Changes to a minibinder against a Sulfolobaceae DOT1 domain-containing protein

The site on this target, a DOT1 domain-containing protein from Sulfolobaceae, posed a problem of mixed chemistry. Its helices and strands presented aliphatic side chains beside charged groups and backbone atoms, so a binder had to cover greasy surface while accommodating polar neighbors. Every structure and effect described here came from a predictive model, and binding was never measured.

Target sequence: MLVPFVPTPDEVAIEMLKCANAKKDDIVLDLGAGNARPLIIAKKQFNVKLAIGVEIDKRLCKEAYEDKSIEIICGDMLTMAPILLPKADILLSYLSTRTNELLEPYILNYGKKGLRVISHDFRYDHLTLYDTKRVKAMGILGETEHIIYCYKL

Starting binder, 87 residues: QSIFNDLASMSPEEQKEFAKSNAKAVKKFADKNGISTETIQEILAAAFGGDFDLEKALEKSEDDVDEEVFELAEQLLAMLYLNLILR

Predicted structure:
Amino acid sequence: MLVPFVPTPDEVAIEMLKCANAKKDDIVLDLGAGNARPLIIAKKQFNVKLAIGVEIDKRLCKEAYEDKSIEIICGDMLTMAPILLPKADILLSYLSTRTNELLEPYILNYGKKGLRVISHDFRYDHLTLYDTKRVKAMGILGETEHIIYCYKL
Amino acid sequence: QSIFNDLASMSPEEQKEFAKSNAKAVKKFADKNGISTETIQEILAAAFGGDFDLEKALEKSEDDVDEEVFELAEQLLAMLYLNLILR
Repeated sequence: MLVPFVPTPDEVAIEMLKCANAKKDDIVLDLGAGNARPLIIAKKQFNVKLAIGVEIDKRLCKEAYEDKSIEIICGDMLTMAPILLPKADILLSYLSTRTNELLEPYILNYGKKGLRVISHDFRYDHLTLYDTKRVKAMGILGETEHIIYCYKL
Repeated sequence: QSIFNDLASMSPEEQKEFAKSNAKAVKKFADKNGISTETIQEILAAAFGGDFDLEKALEKSEDDVDEEVFELAEQLLAMLYLNLILR
């Protein structure tokens, strides 16, 4: 089932970062960054050390690059995962069940111990869950409920 | 189908020689990301020594590389950039 790109609402991104216990020394990674809104929030509101993302869609990547507070790599998430995951303290994820299945082996193989993986709406099968949050956020079609799954390696 | 993979298996000297031999592939990825030639030189000099000459490497490097070599070039530049900004 194809799902069009829908950005994470700011309220959801904030709760994801709270669940990760994001701190100023953390490196925050988003491997399907989209318009990079959660990374911008991580940098500007949580003061993380580095907010870095990967986005394959050329237009979204260019749009996100305009915010100089974060780093964006225009490229493939699986090509970049072996390089970026070993450095990350927090991985933010709003992808899909199928993309999570592809990415999970990379998280397990390249993520460092203690990596917090925070997923919006979509589960991972083999990561250790430590919290689940429900967040209501206002969207174009009214208020919607979102689920945040919080994992730690 | 990764041929040889991964940067972890390459010594720093092997990475340096790879960058020289495949400088055009490195620059192609940098161009995709809006990274100037001056910035590429800075990244490579920080990693491989201030005597690394990107312009000379570009003249001598392979024009065409297969997809696996291009992916490795992408990974190398991303890794070196990440190391630089995290120092």

The starting design met the target mainly through the binder's first and fourth helices and served as the initial reference. Each step was made from, and compared with, the reference, meaning the best design up to that point. All changes were in the binder.

Step 1. N33F and Y81R were made together. Asn33, in the first helix, had rested against target Cys74 and hydrogen-bonded to its backbone; Tyr81, in the fourth, had lain against and hydrogen-bonded to target Glu71. Predicted affinity fell sharply. The binder shifted, with Phe33 touching target Ile56, Cys74 and Gly75, and Arg81 forming a salt bridge with Glu71 and a hydrogen bond to the target's Ile72 backbone. Phenylalanine cannot replace asparagine's side-chain hydrogen bonding, but neither change could be blamed separately.

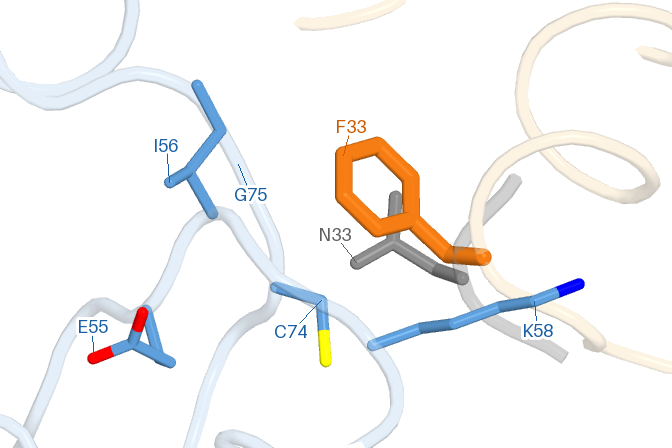
N33F near target Ile56, Cys74 and Gly75, with the old binder laid onto the new pose (old side chain gray, new orange, target residues blue). The close-ups each come from a single predicted structure, whose polar contacts are dashed; the description keeps to bonds found in a majority of the models.

Step 2. N33S shortened the asparagine that lay against target Cys74 and bonded to its backbone. The variant was predicted to bind far more weakly. Serine kept the hydrogen bond but lost the close fit, and binder Tyr81 no longer lay against target Glu71. A hydrogen bond alone was apparently insufficient here.

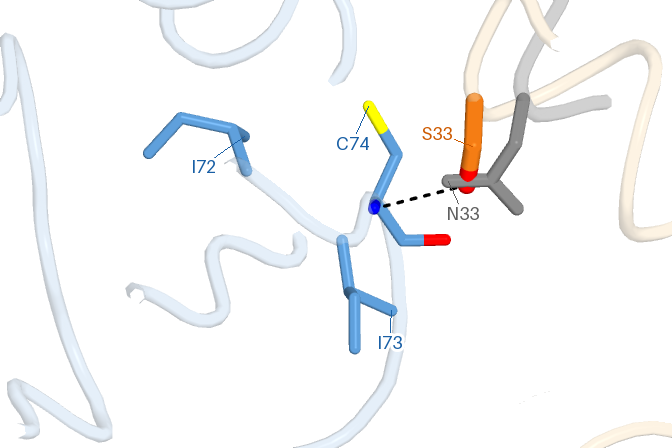
N33S beside target Ile72, Ile73 and Cys74.

Step 3. I35K altered a loop residue that had no consistent contact with the target. It was predicted to strengthen binding, and the variant became the reference. Lys35 made no lasting contact either, while binder Leu86 lost touch with target Lys87. The contacts did not explain the gain.

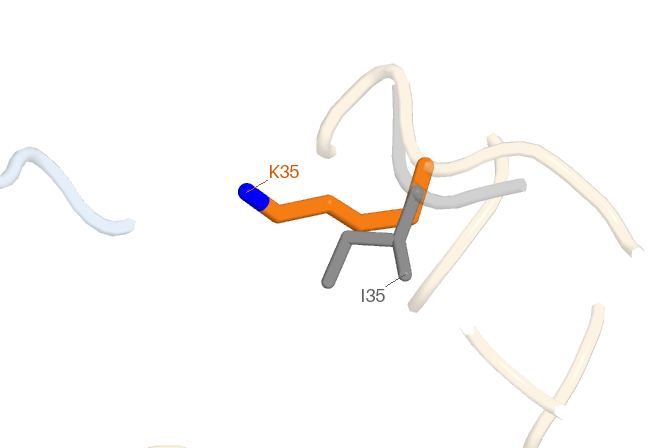
I35K, with no target residue close enough to draw.

Step 4. N33V was combined with G34I. Asn33 had engaged target Cys74 and, through its own backbone, target Tyr65, which the loop residue Gly34 only grazed. The design ranked far worse and could not be placed reliably on the target. Loss of the amide or stiffening of the loop by a branched residue could have been responsible.

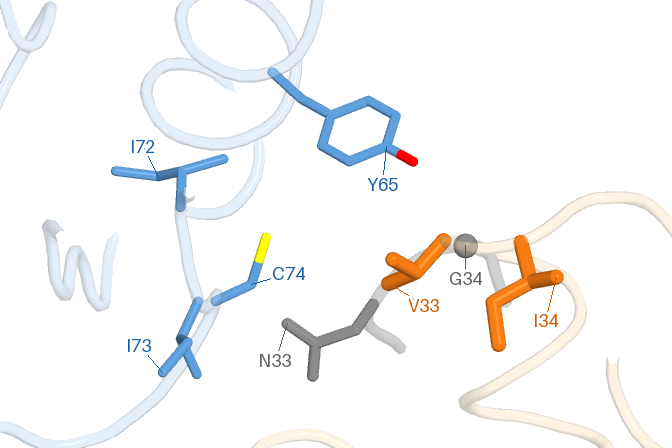
N33V and G34I near target Tyr65, Ile73 and Cys74.

Step 5. K32Q removed the charge from a first-helix lysine that leaned on target Cys74. Predicted affinity was essentially unchanged, and the reference stood. Gln32 only brushed Cys74, suggesting that neither the charge nor that contact contributed much.

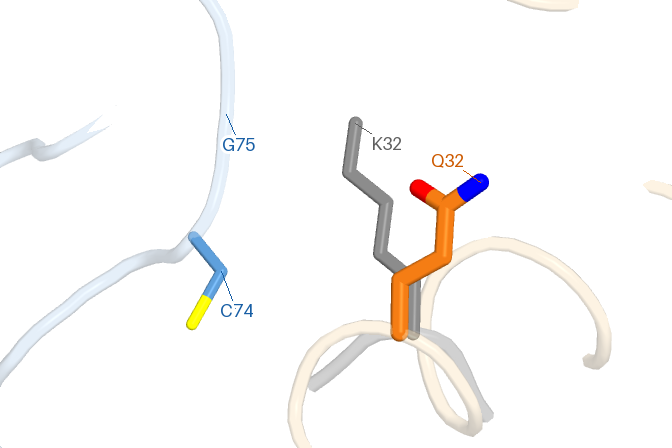
K32Q beside target Cys74 and Gly75.

Step 6. L82I replaced a fourth-helix leucine that lay against target Lys87. This was predicted to weaken binding. Ile82 contacted target Ile52 and Leu84 instead, and binder Asn83 hydrogen-bonded to Lys87. The new contacts did not compensate, perhaps because isoleucine, which branches next to the backbone, suits a helix less well.

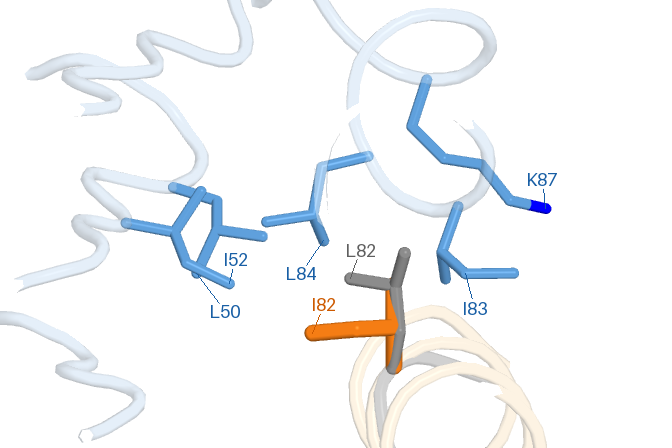
L82I among target Ile52, Leu84 and Lys87.

Step 7. L7I and E74Q were introduced together. Leu7, in a loop, had skimmed target Ile83, and Glu74, in the fourth helix, had made marginal contact with target Thr79 and Met80. Predicted affinity rose, and both changes joined I35K in the reference. Ile7 remained peripheral, whereas Gln74 settled against Thr79 and binder Phe29 against Met80. A neutral amide may have suited this uncharged patch better than a carboxylate, although neither change was tested alone.

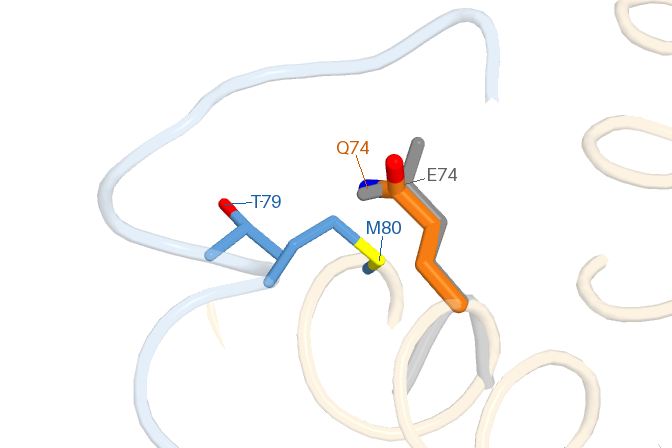
E74Q beside target Thr79 and Met80.

Step 8. K32Q was paired with N33S. Both original residues had touched target Cys74, and Asn33 had hydrogen-bonded to that residue's backbone and to target Tyr65. The pair was predicted to diminish binding greatly, and the binder's position became uncertain. The separate results in steps 2 and 5 pointed to the serine as the likely cause.

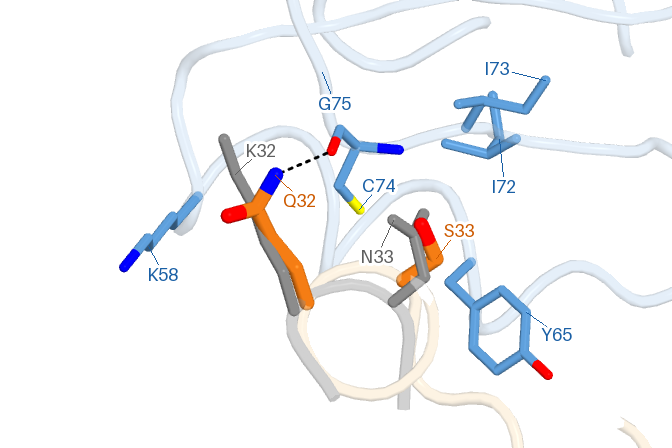
N33S and K32Q near target Tyr65, Cys74 and Gly75.

Step 9. Q75I replaced a fourth-helix glutamine that hydrogen-bonded to the backbone of target Thr79 and nestled against Thr79 and Ile83. The design ranked much worse, with no dependable binding arrangement. Isoleucine offers nonpolar surface but no side-chain hydrogen bond, so it probably left the target's backbone without a partner.

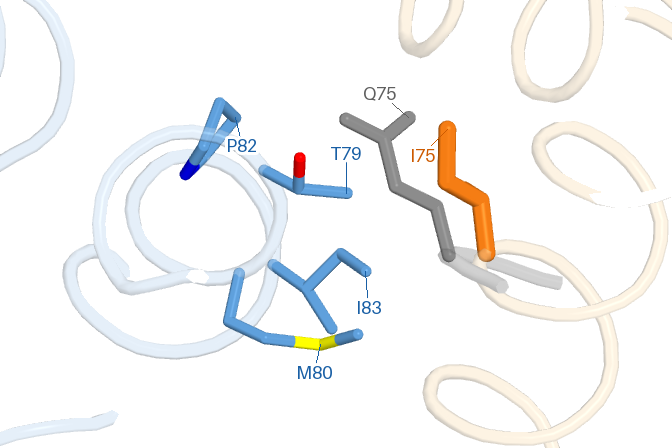
Q75I near target Thr79, Met80 and Ile83.

Step 10. N33S and Q75I together changed the amides that bonded to the target backbone at Cys74 and Thr79, respectively. Predicted affinity dropped steeply, and no trustworthy complex emerged. This agreed with the large loss predicted for each change alone.

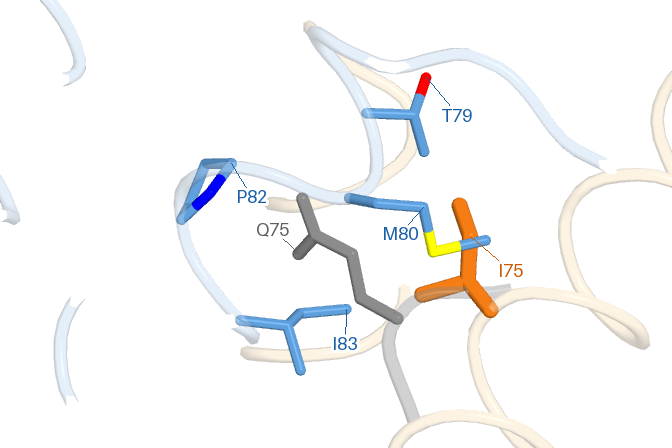
Q75I near target Thr79, Pro82 and Ile83.

Step 11. F70Y added a hydroxyl to a fourth-helix residue with no persistent target contact. The variant ranked about level with the reference and was not retained. Tyr70 also stayed clear of the target, which plausibly explained the indifference, although binder Leu86 regained contact with target Lys87.

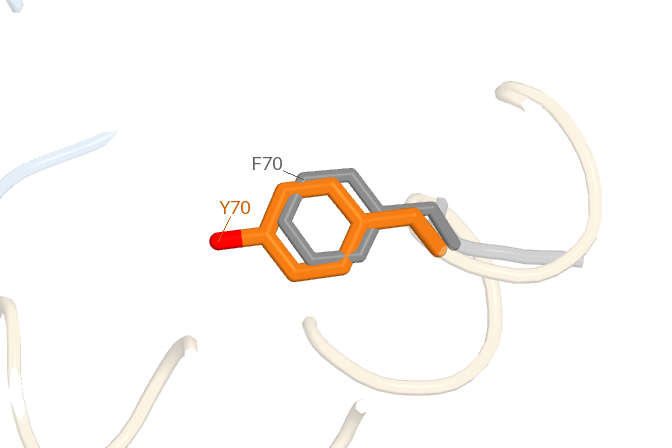
F70Y, with no target residue within drawing range.

Step 12. K32E accompanied Q75I. Lys32 had rested on target Cys74, and Gln75 had engaged target Thr79 and Ile83. The combination was predicted to weaken binding severely. Glu32 formed a salt bridge with target Lys58, and Ile75 still touched Thr79 and Ile83 but lacked the hydrogen bond. Binder Phe4 and Phe29 lost their contacts with target Tyr106 and Met80, respectively. Given step 9, the missing amide was the likelier cause, and the salt bridge did not rescue it.

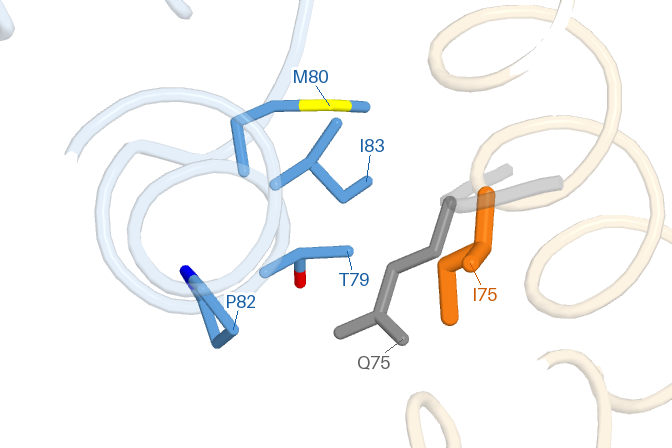
Q75I against target Thr79 and Ile83.

Step 13. L86E placed a charge near the binder's C-terminus, where leucine had covered target Ile27 and Leu50. The variant was predicted to bind more weakly. Glu86 gave up those strand residues for a salt bridge with target Lys87, and binder Lys32 lost contact with target Cys74. The ion pair was probably worth less than the hydrophobic burial it replaced.

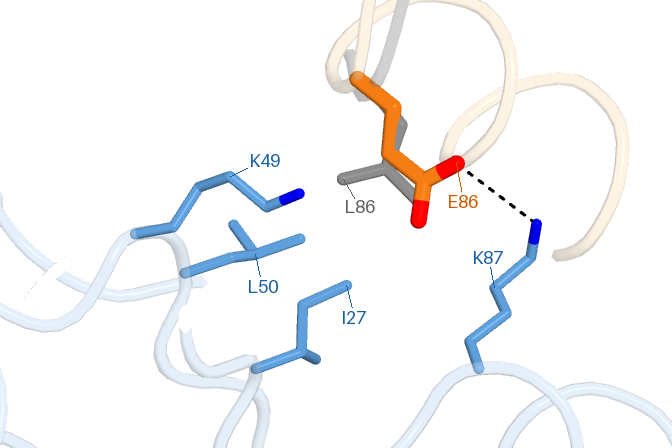
L86E among target Ile27, Leu50 and Lys87.

Step 14. N33S was applied alone to the current reference, in which Asn33 linked target Tyr65 and Cys74. Predicted affinity fell heavily, and the model could not settle on a placement. Serine was presumably too short to serve both partners, and the changes adopted since step 2 had not made it tolerable.

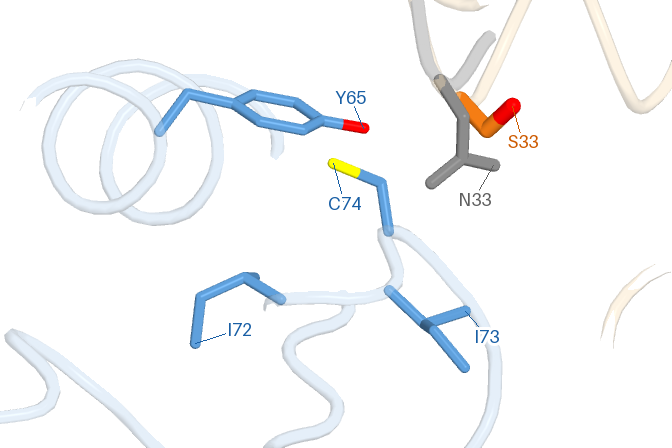
N33S near target Tyr65 and Cys74, with the variant laid onto the earlier design's pose.

Step 15. Q74F and Q75Y put aromatic rings in place of neighboring glutamines. Both had touched target Thr79, and Gln75 had also bonded to its backbone and contacted target Ile83. The design ranked far worse and lacked a credible docked structure. Crowding by the rings or loss of the Gln75 amide could have accounted for this.

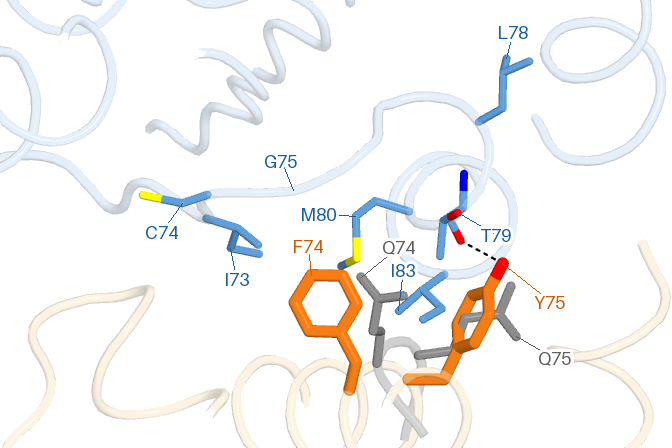
Q75Y and Q74F near target Thr79, Met80 and Ile83.

Step 16. K32Q was combined with I85L. Lys32 had touched target Cys74, and Ile85, in the fourth helix, had lain across target Leu50 and Glu71. Predicted affinity hardly moved, so the reference was kept. Gln32 grazed Cys74, Leu85 retained only Glu71, and binder Leu86 moved from Leu50 to target Lys87. Binder Asn33 lost its bonds to target Tyr65, suggesting that these mattered less than its hold on Cys74.

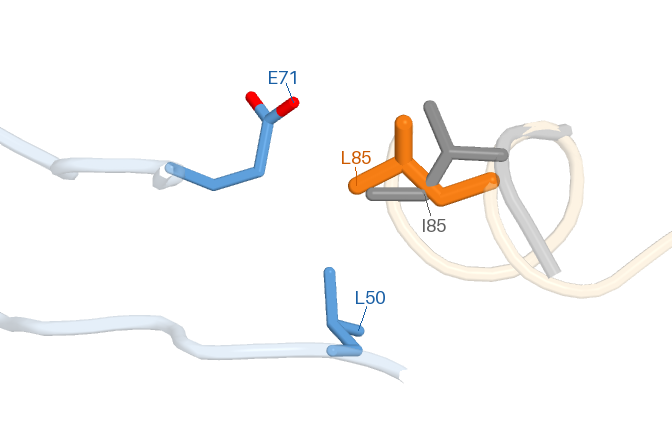
I85L beside target Leu50 and Glu71.

Step 17. Q41N shortened a second-helix residue that had no regular contact with the target. The change was predicted to diminish binding. Asn41 likewise stayed off the interface, but binder Phe29 lost touch with target Met80. Asparagine's lower helix propensity might have acted indirectly; the contacts gave no firm explanation.

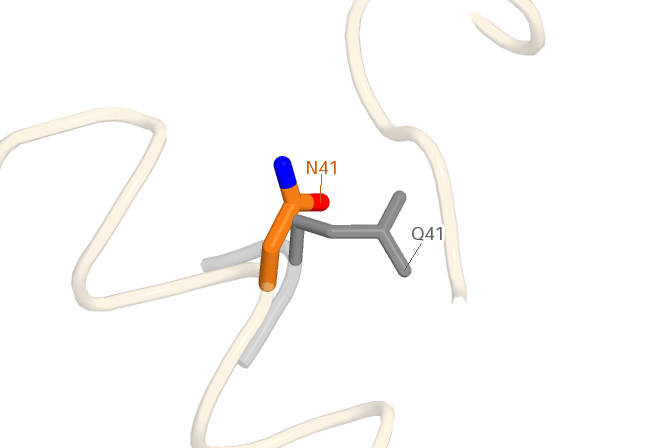
Q41N, with no target residue near enough to show.

Step 18. F4Y was made with N33S. Phe4, in a loop, had sat against target Pro105, Tyr106, Asn109 and Tyr110, and Asn33 had bridged target Tyr65 and Cys74. The variant was predicted to bind much more weakly, with no reliable pose. Because N33S alone had done the same, the tyrosine's own effect remained unknown.

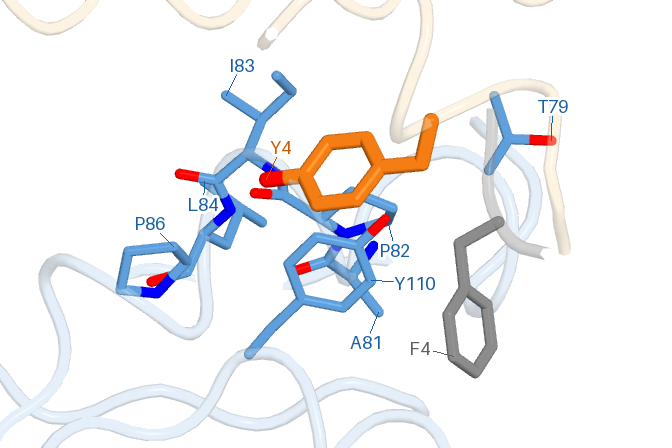
F4Y near target Pro82, Ile83 and Tyr110, with the variant laid onto the earlier design's pose.

The best design overall was the reference from step 7, carrying L7I, I35K and E74Q. It ranked better than the start, and its interface was modelled with confidence.

Final binder: QSIFNDIASMSPEEQKEFAKSNAKAVKKFADKNGKSTETIQEILAAAFGGDFDLEKALEKSEDDVDEEVFELAQQLLAMLYLNLILR

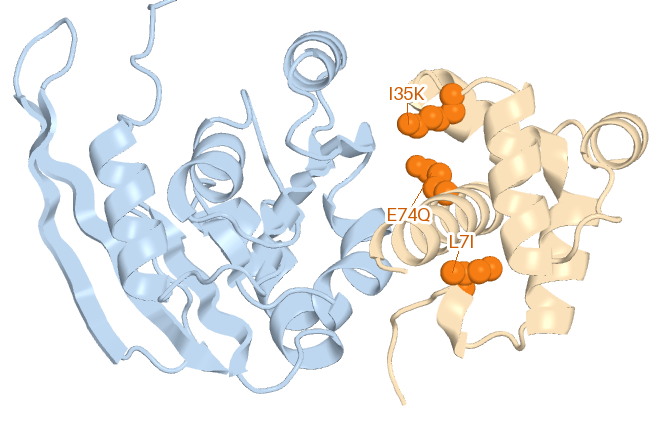
The final complex, with the target pale blue, the binder pale orange and side chains that differ from the start as orange spheres.

For this target, the predictions most clearly favored two binder amides that combined a close fit with a hydrogen bond to the target's backbone: Asn33 at Cys74 and Gln75 at Thr79. Every variant that replaced either ranked far worse. They also favored leucine at binder position 82, against target Lys87, and at 86, over target Ile27 and Leu50. Binder Gln74, Ile7 and Lys35 were worth keeping, although the first two were tested only jointly and the lysine's benefit was unexplained.

The modelled interface also used binder Phe4 at target Tyr106 and Tyr110, Phe29 and Ala78 at target Met80, Met79 at target Ile83, and Tyr81 at target Glu71, but none of these was varied alone. Binder positions 32, 70 and 85 tolerated the conservative changes tried. The predictions argued against shortening or removing the key amides, shortening binder Gln41, and trading hydrophobic cover for a salt bridge.